# Antibody replacements against a Halieaceae thioredoxin-like protein

The surface covered here spans loops and helices around a cysteine pair, mixing hydrophobic and charged side chains. It belongs to the target, a thiol-disulfide isomerase and thioredoxin from Halieaceae. Every structure and outcome below comes from prediction, and none from measurement.

Target: MAQPILYSTPACHLCELAEGLLLEAARATVPGLVWRVVDISGDDALFERYGERIPVLCFASGAELDWPFTGEELHRALRREGLCQGPG

Starting antibody Fv: VH: EVQLVESGGGLVQPGGSLRLSCAASGYLSDYDAINWVRQAPGKGLEWMGWILVAHGRTIYADSVKGRFTFSLDTSKSTAYLQMNSLRAEDTAVYYCARARYPDNLEYWGQGTLVTVSS VL: DIQMTQSPSSLSASVGDRVTITCKASQNIDNLLAWYQQKPGKAPKALIYSADTLQSGVPYRFSGSGSGTDFTLTISSLQPEDFATYYCQQPPGGKITFGQGTKVEIK

Here is the predicted structure of the unmutated complex.
Amino acid sequence: MAQPILYSTPACHLCELAEGLLLEAARATVPGLVWRVVDISGDDALFERYGERIPVLCFASGAELDWPFTGEELHRALRREGLCQGPG
Amino acid sequence: EVQLVESGGGLVQPGGSLRLSCAASGYLSDYDAINWVRQAPGKGLEWMGWILVAHGRTIYADSVKGRFTFSLDTSKSTAYLQMNSLRAEDTAVYYCARARYPDNLEYWGQGTLVTVSS
Amino acid sequence: DIQMTQSPSSLSASVGDRVTITCKASQNIDNLLAWYQQKPGKAPKALIYSADTLQSGVPYRFSGSGSGTDFTLTISSLQPEDFATYYCQQPPGGKITFGQGTKVEIK
């Protein structure tokens, strides 16, 4: 089962904030939530697509959630993608 | 402690080119980005873009995209700003600034003046 | 892109006054806002990050507050060295935006 991907770079503080929301969700509202963090700086296609947009959360469905987003918006996106009910 | 020093500013005619340097006193790591910020006389700060040390990735502000190019020489801990097709409105003090966790521009150079005048 | 609007654009104050500067973001940026001080002929100096955390070496008369879209920089008792222009900045990610600045002048 493909995990959500958080596209990021090493120098991106907004990406740390987005991951902070994911950590809060995993702790409080969606226990067992897992995701991957992908550094786009080493990949030409990823940087072209996401470099001006990071952080971007990409779900297995292909749906994307761009920053800024709130914890509520994140939770709604996680529910919509079927991630709120499962083992992690 | 990191120090940044800009150099290469001066007087140039419209349509001309100029290359600025930003020398860092310490080594630049993959977690660093060098930002370029300019300030026209009597005006506010205008962010121009950054270059990420990891793989030399660049993002440009729309106002300079296509005319300005950032580059790095990591062996010299130096960032470069190549400016082409200069216009009078590019007259400004040009700063480099090193981004650091937690995402502020903590280290700034003293700036170098570029004057574009016929 | 996120727009950052500062107010006022300038103000006059006396030494000892309490000074308040506001910055409004066009979108929620959580607590990620930085403040900078710039004196004439000098590079900007970082004052505050994460809306309310003082940079090392910054006097406690400076404070920041706010979250979401509305942010405030306060100088509790203005000193002669505080006459400068102040800028807010939304954090780096893809792109950075500065406010247009607030000039604090001697009354």

Numbering is sequential along each chain. Residues labelled heavy or light are the antibody's. The start, which has no reliably modelled pose, is the first working design, meaning the best so far.

## Round 1: heavy histidine 55 to tyrosine, isoleucine 59 to tyrosine and aspartate 103 to serine; light proline 92 to tyrosine

Are these replacements predicted to strengthen binding?

Result: No, they are predicted to weaken it. Tyrosines offer broad packing surfaces, but neither version docks convincingly, so contacts cannot explain the decline. The start stays.

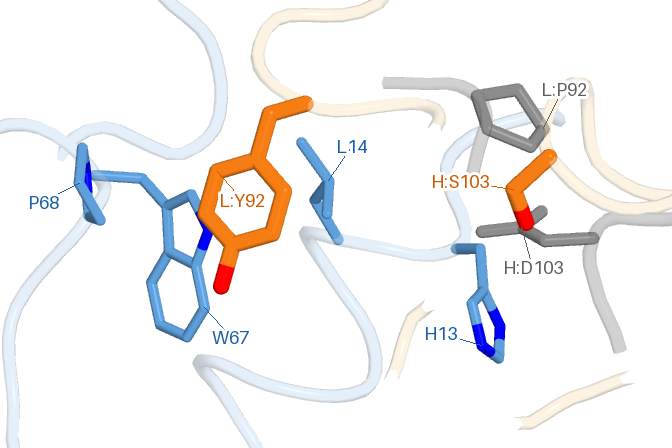
Light proline 92 to tyrosine and heavy aspartate 103 to serine, superposed near target His13, Leu14, Trp67 and Pro68, with old side chains gray, new ones orange and target residues blue. Throughout, dashed lines are the polar contacts of just the one model drawn; a bond that most other predictions lack is treated as absent in the text.

## Round 2: light proline 92 to leucine

Is this replacement beneficial, detrimental or neutral?

Result: Detrimental, by prediction. Leucine relaxes proline's backbone constraint in CDR-L3, but the pose remains uncertain and offers no explanation. The start stays again.

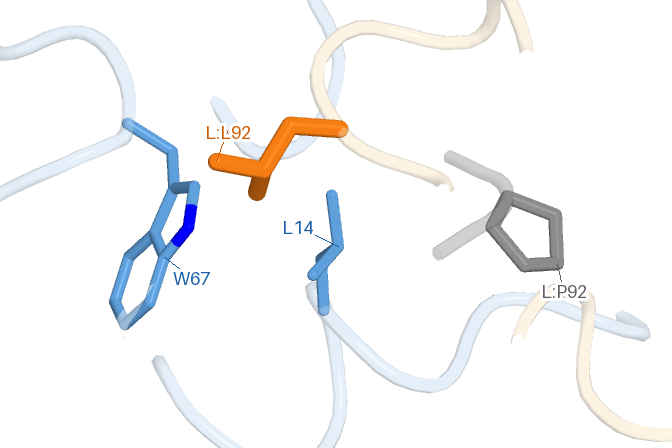
Light proline 92 to leucine, superposed near target Leu14 and Trp67.

## Round 3: heavy tyrosine 101 to proline, proline 102 to leucine and asparagine 104 to tyrosine; light proline 92 to leucine

How do these replacements alter the interaction?

Result: The modelled interaction is enhanced, and all four carry forward. A credible pose emerges. In CDR-H3, heavy Pro101 rests against target Cys12 and forms a backbone-to-backbone hydrogen bond with His13, while heavy Leu102 meets target Leu14 and Ile54. Light Leu92 contacts target Leu14 and Pro68; heavy Tyr104 makes no lasting contact.

Nonpolar side chains plausibly suit this hydrophobic patch. No replacement can take individual credit, though light Leu92 alone was insufficient.

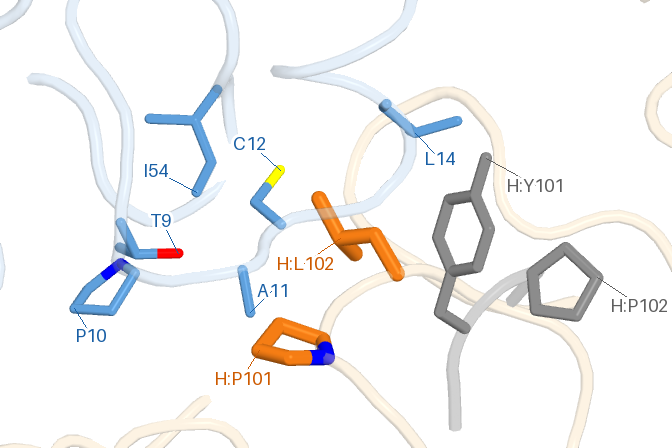
Heavy tyrosine 101 to proline and proline 102 to leucine, superposed near target Cys12, Leu14 and Ile54.

## Round 4: light leucine 92 to methionine

Does this make the binder less effective?

Result: No, it is predicted to be about equally effective. Methionine keeps leucine's contact with target Pro68 but loses Leu14, suggesting that another flexible hydrophobic residue can serve. Leucine stays.

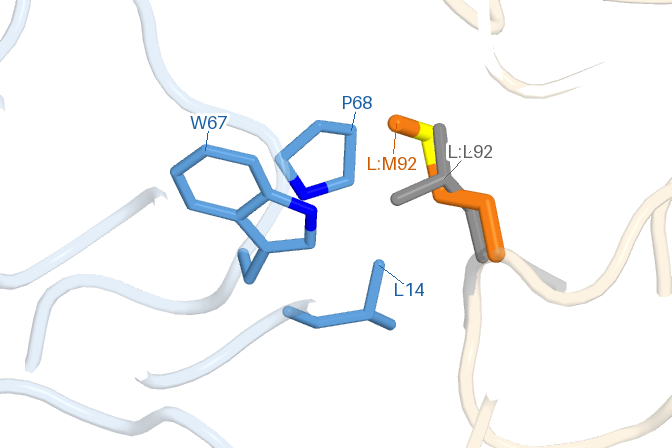
Light leucine 92 to methionine, near target Leu14, Trp67 and Pro68.

## Round 5: heavy tyrosine 31 to aspartate

Does this strengthen or weaken the complex?

Result: Neither, appreciably, in the prediction. In CDR-H1, tyrosine lies against target Pro10 and Ala11, whereas aspartate reaches only Ala11. The ring seems dispensable, but tyrosine remains in the working design.

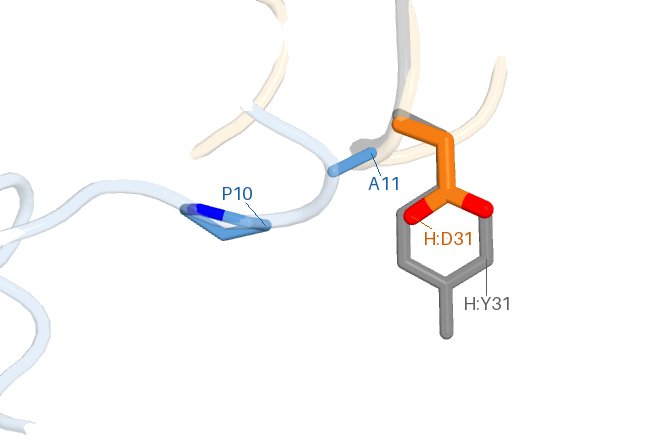
Heavy tyrosine 31 to aspartate, near target Pro10 and Ala11.

## Round 6: heavy aspartate 103 to leucine; light leucine 32 to arginine

Would ordering this variant give a better binder?

Result: No, a much worse one is expected, and it is dropped. Heavy Asp103 contacted target His13, and light Leu32 contacted target Leu14 and Leu17; now no dependable pose remains. Arginine's charge may clash with that leucine surface, although either replacement could be responsible.

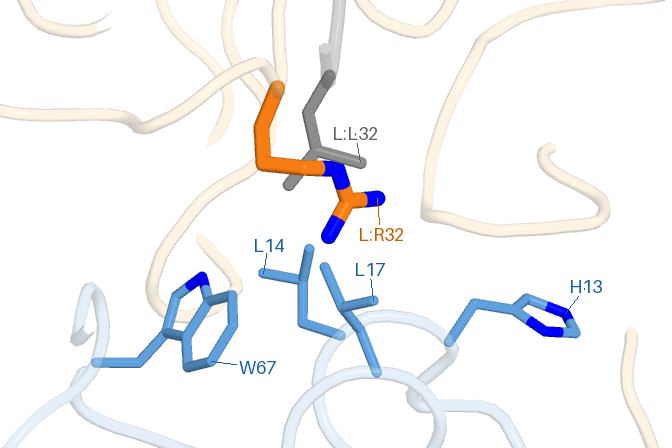
Light leucine 32 to arginine, near target His13, Leu14, Leu17 and Trp67.

## Round 7: light glycine 94 to threonine

Is this expected to strengthen binding?

Result: Yes, by prediction, and threonine is kept. Glycine only grazed target Glu52. Threonine hydrogen-bonds to that residue's backbone and nestles against Glu52 and Arg53. Its short, hydroxyl-bearing side chain appears to give CDR-L3 an extra anchor.

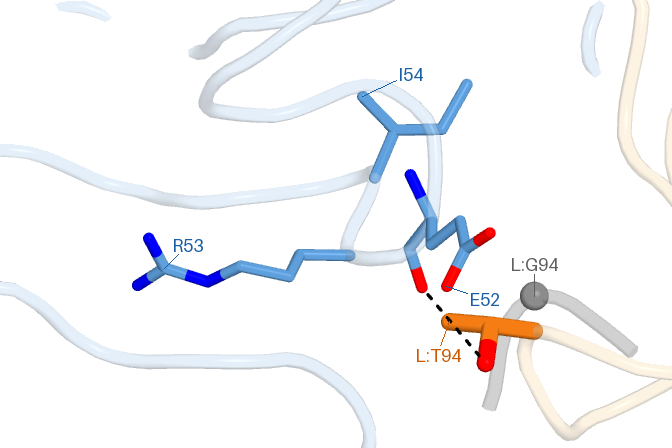
Light glycine 94 to threonine, near target Glu52, Arg53 and Ile54.

## Round 8: light threonine 94 to glutamate

Which label fits: beneficial, detrimental or neutral?

Result: Strongly detrimental, as computed, so threonine stays. The pose becomes unreliable. Glutamate cannot donate a side-chain hydrogen bond to the backbone of target Glu52 as threonine can, and the like charges may repel.

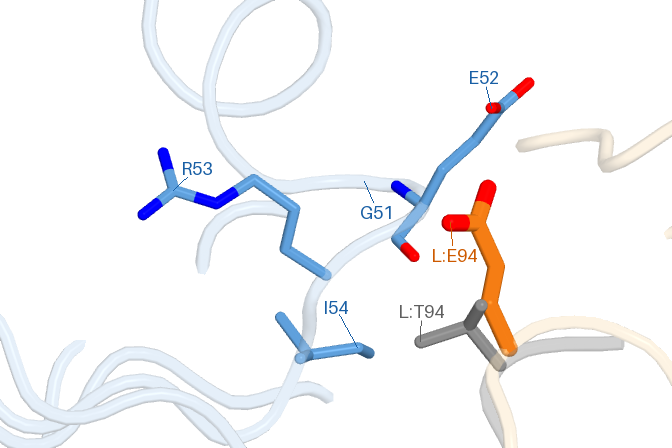
Light threonine 94 to glutamate, overlaid on the earlier pose near target Glu52 and Arg53.

## Round 9: heavy histidine 55 to leucine and leucine 102 to isoleucine

What happens to the interaction?

Result: The predicted interaction is greatly diminished, and both are discarded. Heavy His55, in CDR-H2, hydrogen-bonded to target Ser41 and lay against Gly42; heavy Leu102 fitted among target Cys12, Leu14 and Ile54. The variant has no trustworthy pose. Leucine lacks histidine's polar atoms, and isoleucine branches closer to the backbone, so either change might spoil the fit.

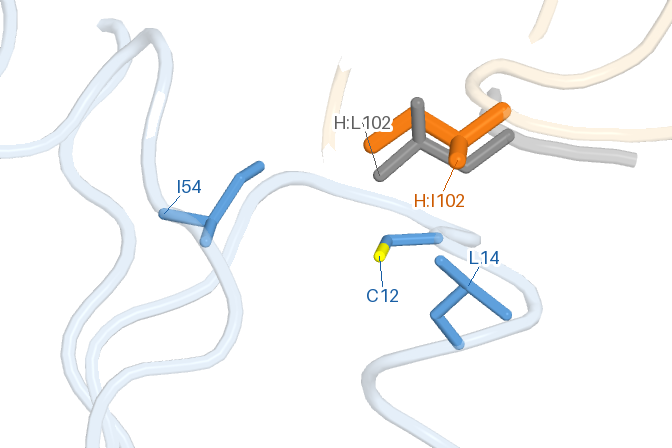
Heavy leucine 102 to isoleucine, near target Cys12, Leu14 and Ile54.

## Round 10: heavy proline 101 to threonine; light leucine 92 to phenylalanine

Does this pair make the binder less effective?

Result: Yes, less effective in the model, so neither is kept. Heavy Thr101 loses proline's contact with target Cys12 and its backbone bond to His13. Light Phe92 retains leucine's packing against target Trp67 and Pro68, adding a hydrogen bond from its backbone to Trp67.

Elsewhere, heavy Tyr31, Arg57 and Ile59 lose target Ala11, Asp44 and Phe47 respectively, while heavy Leu52 gains target Pro10 and light Thr94 gains target Leu14. Losing proline's rigidity may shift the interface, but phenylalanine's bulk could too.

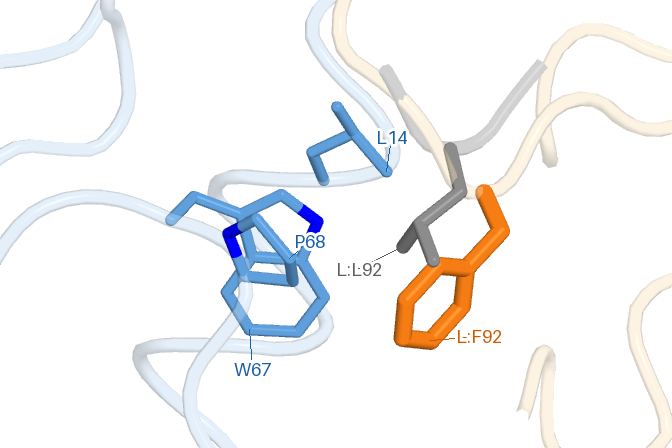
Light leucine 92 to phenylalanine, near target Leu14, Trp67 and Pro68.

## Round 11: heavy aspartate 103 to serine; light glycine 93 to threonine

Is the complex strengthened or weakened?

Result: Strengthened, according to the prediction, and both carry forward. Heavy Ser103 contacts target His13 as aspartate did. Light Thr93 brushes target Leu14, where glycine had no stable contact. These small differences explain little; shedding a charge or stiffening CDR-L3 might help.

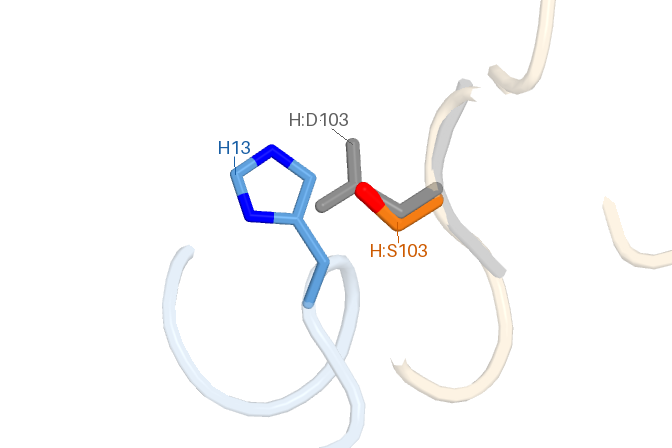
Heavy aspartate 103 to serine, near target His13.

## Round 12: heavy leucine 52 to tyrosine; light leucine 92 to proline

Would this be a better binder to order?

Result: No, it is predicted to be far worse, and both leucines stay. Heavy Leu52 contacted target Thr9, while light Leu92 met target Pro68 and hydrogen-bonded through its backbone to Trp67. Confidence in the pose disappears. Tyrosine may crowd the site, or proline, which lacks a backbone NH, may reshape CDR-L3.

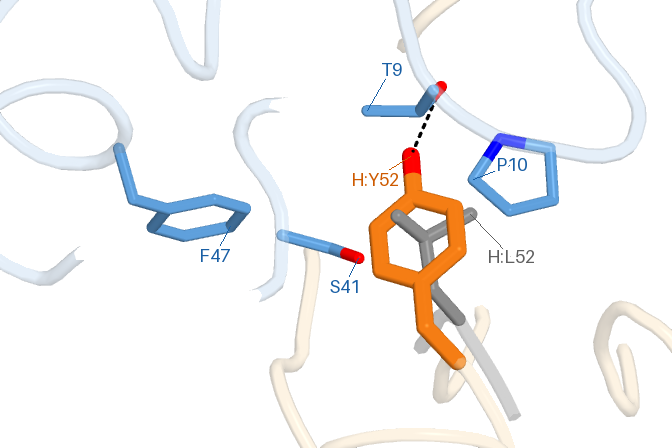
Heavy leucine 52 to tyrosine, near target Thr9, Pro10, Ser41 and Phe47.

## Round 13: light isoleucine 29 to leucine

Is this replacement predicted to strengthen binding?

Result: Yes, binding is predicted to improve, and leucine is adopted. Neither residue touches the target consistently, so contacts do not explain the gain. An indirect adjustment of CDR-L1 is possible.

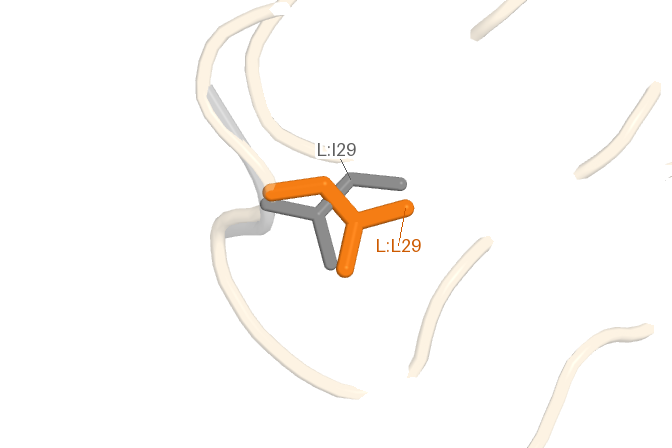
Light isoleucine 29 to leucine, with no target residue close enough to draw.

## Round 14: light threonine 94 to lysine

Is this beneficial, detrimental or neutral?

Result: Detrimental in the prediction, so threonine remains. Lysine preserves both the packing against target Glu52 and the hydrogen bond to its backbone, but forms no salt bridge. Light Leu92 gains packing with target Trp67, while heavy Ala54 loses target Pro10. Contacts give no clear cause; considering glutamate too, this position may prefer a short, uncharged side chain.

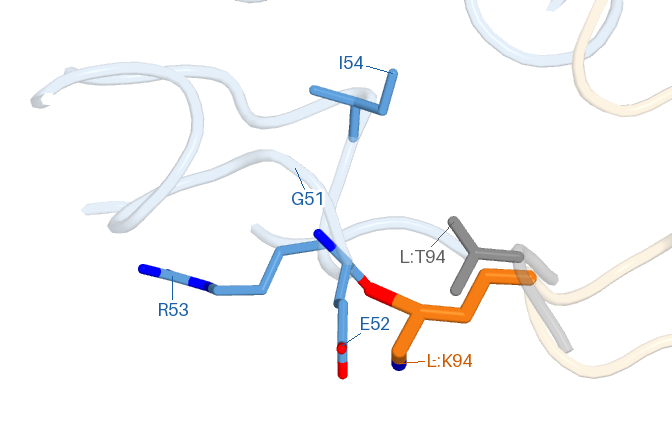
Light threonine 94 to lysine, near target Glu52 and Arg53.

## Round 15: heavy threonine 58 to glutamate and arginine 100 to asparagine; light leucine 92 to valine and threonine 93 to valine

How does this set change the interaction?

Result: The computed interaction is sharply diminished, and the set is rejected. No convincing pose survives. Heavy Arg100 formed a salt bridge with target Glu16, hydrogen-bonded to the Ala11 backbone and lay against His13. Asparagine lacks its reach and charge, making it a plausible but unproven cause. Light Leu92 also engaged target Trp67 and Pro68, whereas heavy Thr58 only skimmed target Phe47, and light Thr93 target Leu14 and Pro68.

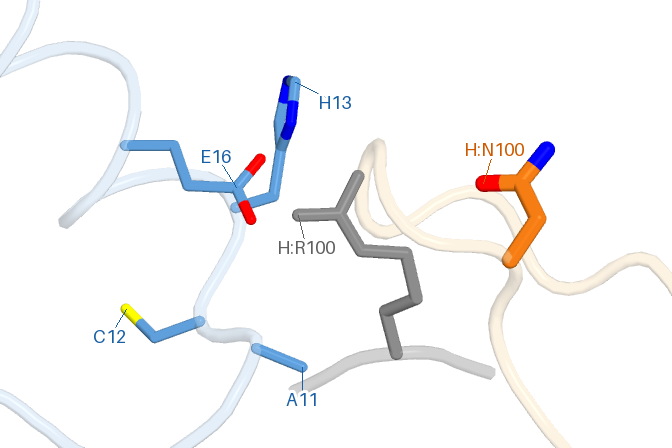
Heavy arginine 100 to asparagine, overlaid on the earlier pose near target Ala11, His13 and Glu16.

## Round 16: heavy tyrosine 31 to lysine

Does this leave the binder less effective?

Result: No, it is expected to be more effective, and lysine is kept. It retains tyrosine's contact with target Ala11 and gives up Pro10. Aspartate did likewise without benefit, so contacts do not explain the gain. Positive charge may suit this acidic target, although lysine makes no salt bridge.

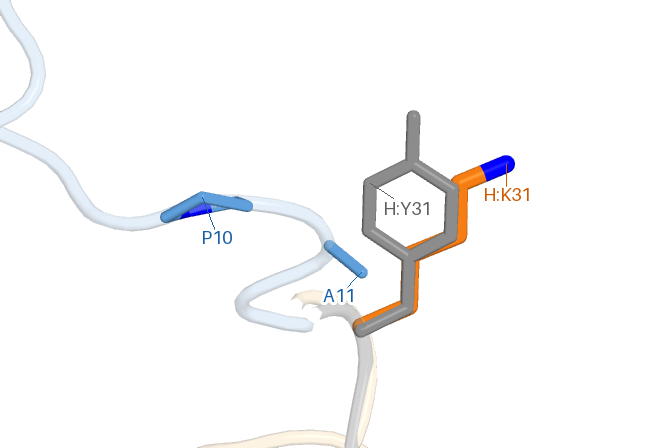
Heavy tyrosine 31 to lysine, near target Pro10 and Ala11.

## The final design

Round 16 gives the best design, predicted to bind far better than the start, with a confidently modelled interface. It combines the replacements from rounds 3, 7, 11, 13 and 16.

Final sequence: VH: EVQLVESGGGLVQPGGSLRLSCAASGYLSDKDAINWVRQAPGKGLEWMGWILVAHGRTIYADSVKGRFTFSLDTSKSTAYLQMNSLRAEDTAVYYCARARPLSYLEYWGQGTLVTVSS VL: DIQMTQSPSSLSASVGDRVTITCKASQNLDNLLAWYQQKPGKAPKALIYSADTLQSGVPYRFSGSGSGTDFTLTISSLQPEDFATYYCQQPLTTKITFGQGTKVEIK

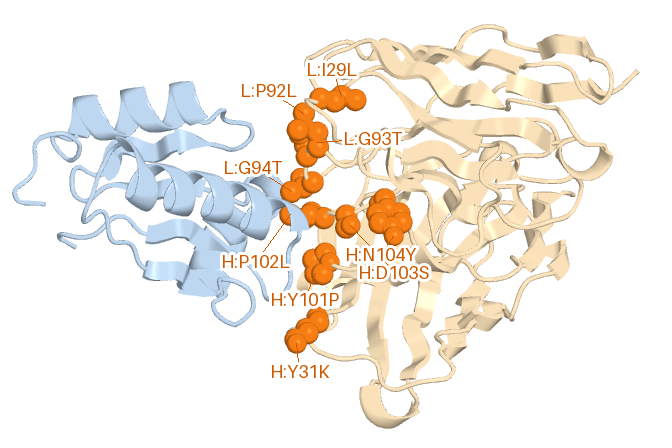
The final complex, target pale blue and binder pale orange, with side chains that differ from the start as orange spheres.

## What this target wants

The predictions favor hydrophobic packing bordered by polar anchors. Heavy Pro101 and Leu102 cover target Cys12, Leu14 and Ile54, with a backbone bond to His13. Light Leu32 meets target Leu17, and light 92 suits leucine or methionine beside target Pro68. Heavy Trp50 and Ile59 cover target Phe47, and heavy Leu52 meets target Thr9.

Around these, heavy Arg100 and Arg57 pair with target Glu16 and Asp44, heavy His55 lies against target Ser41, and small, polar heavy Ser103 sits by target His13. Light 94 favors threonine, bonded to the target's Glu52 backbone. Heavy Lys31 and light Leu29 help for less evident reasons.

The predictions argue against glutamate or lysine at light 94. More tentatively, since these changes came in groups, they discourage charge at light 32, bulk at heavy 52, and replacing heavy His55, Arg100, Pro101 or Leu102.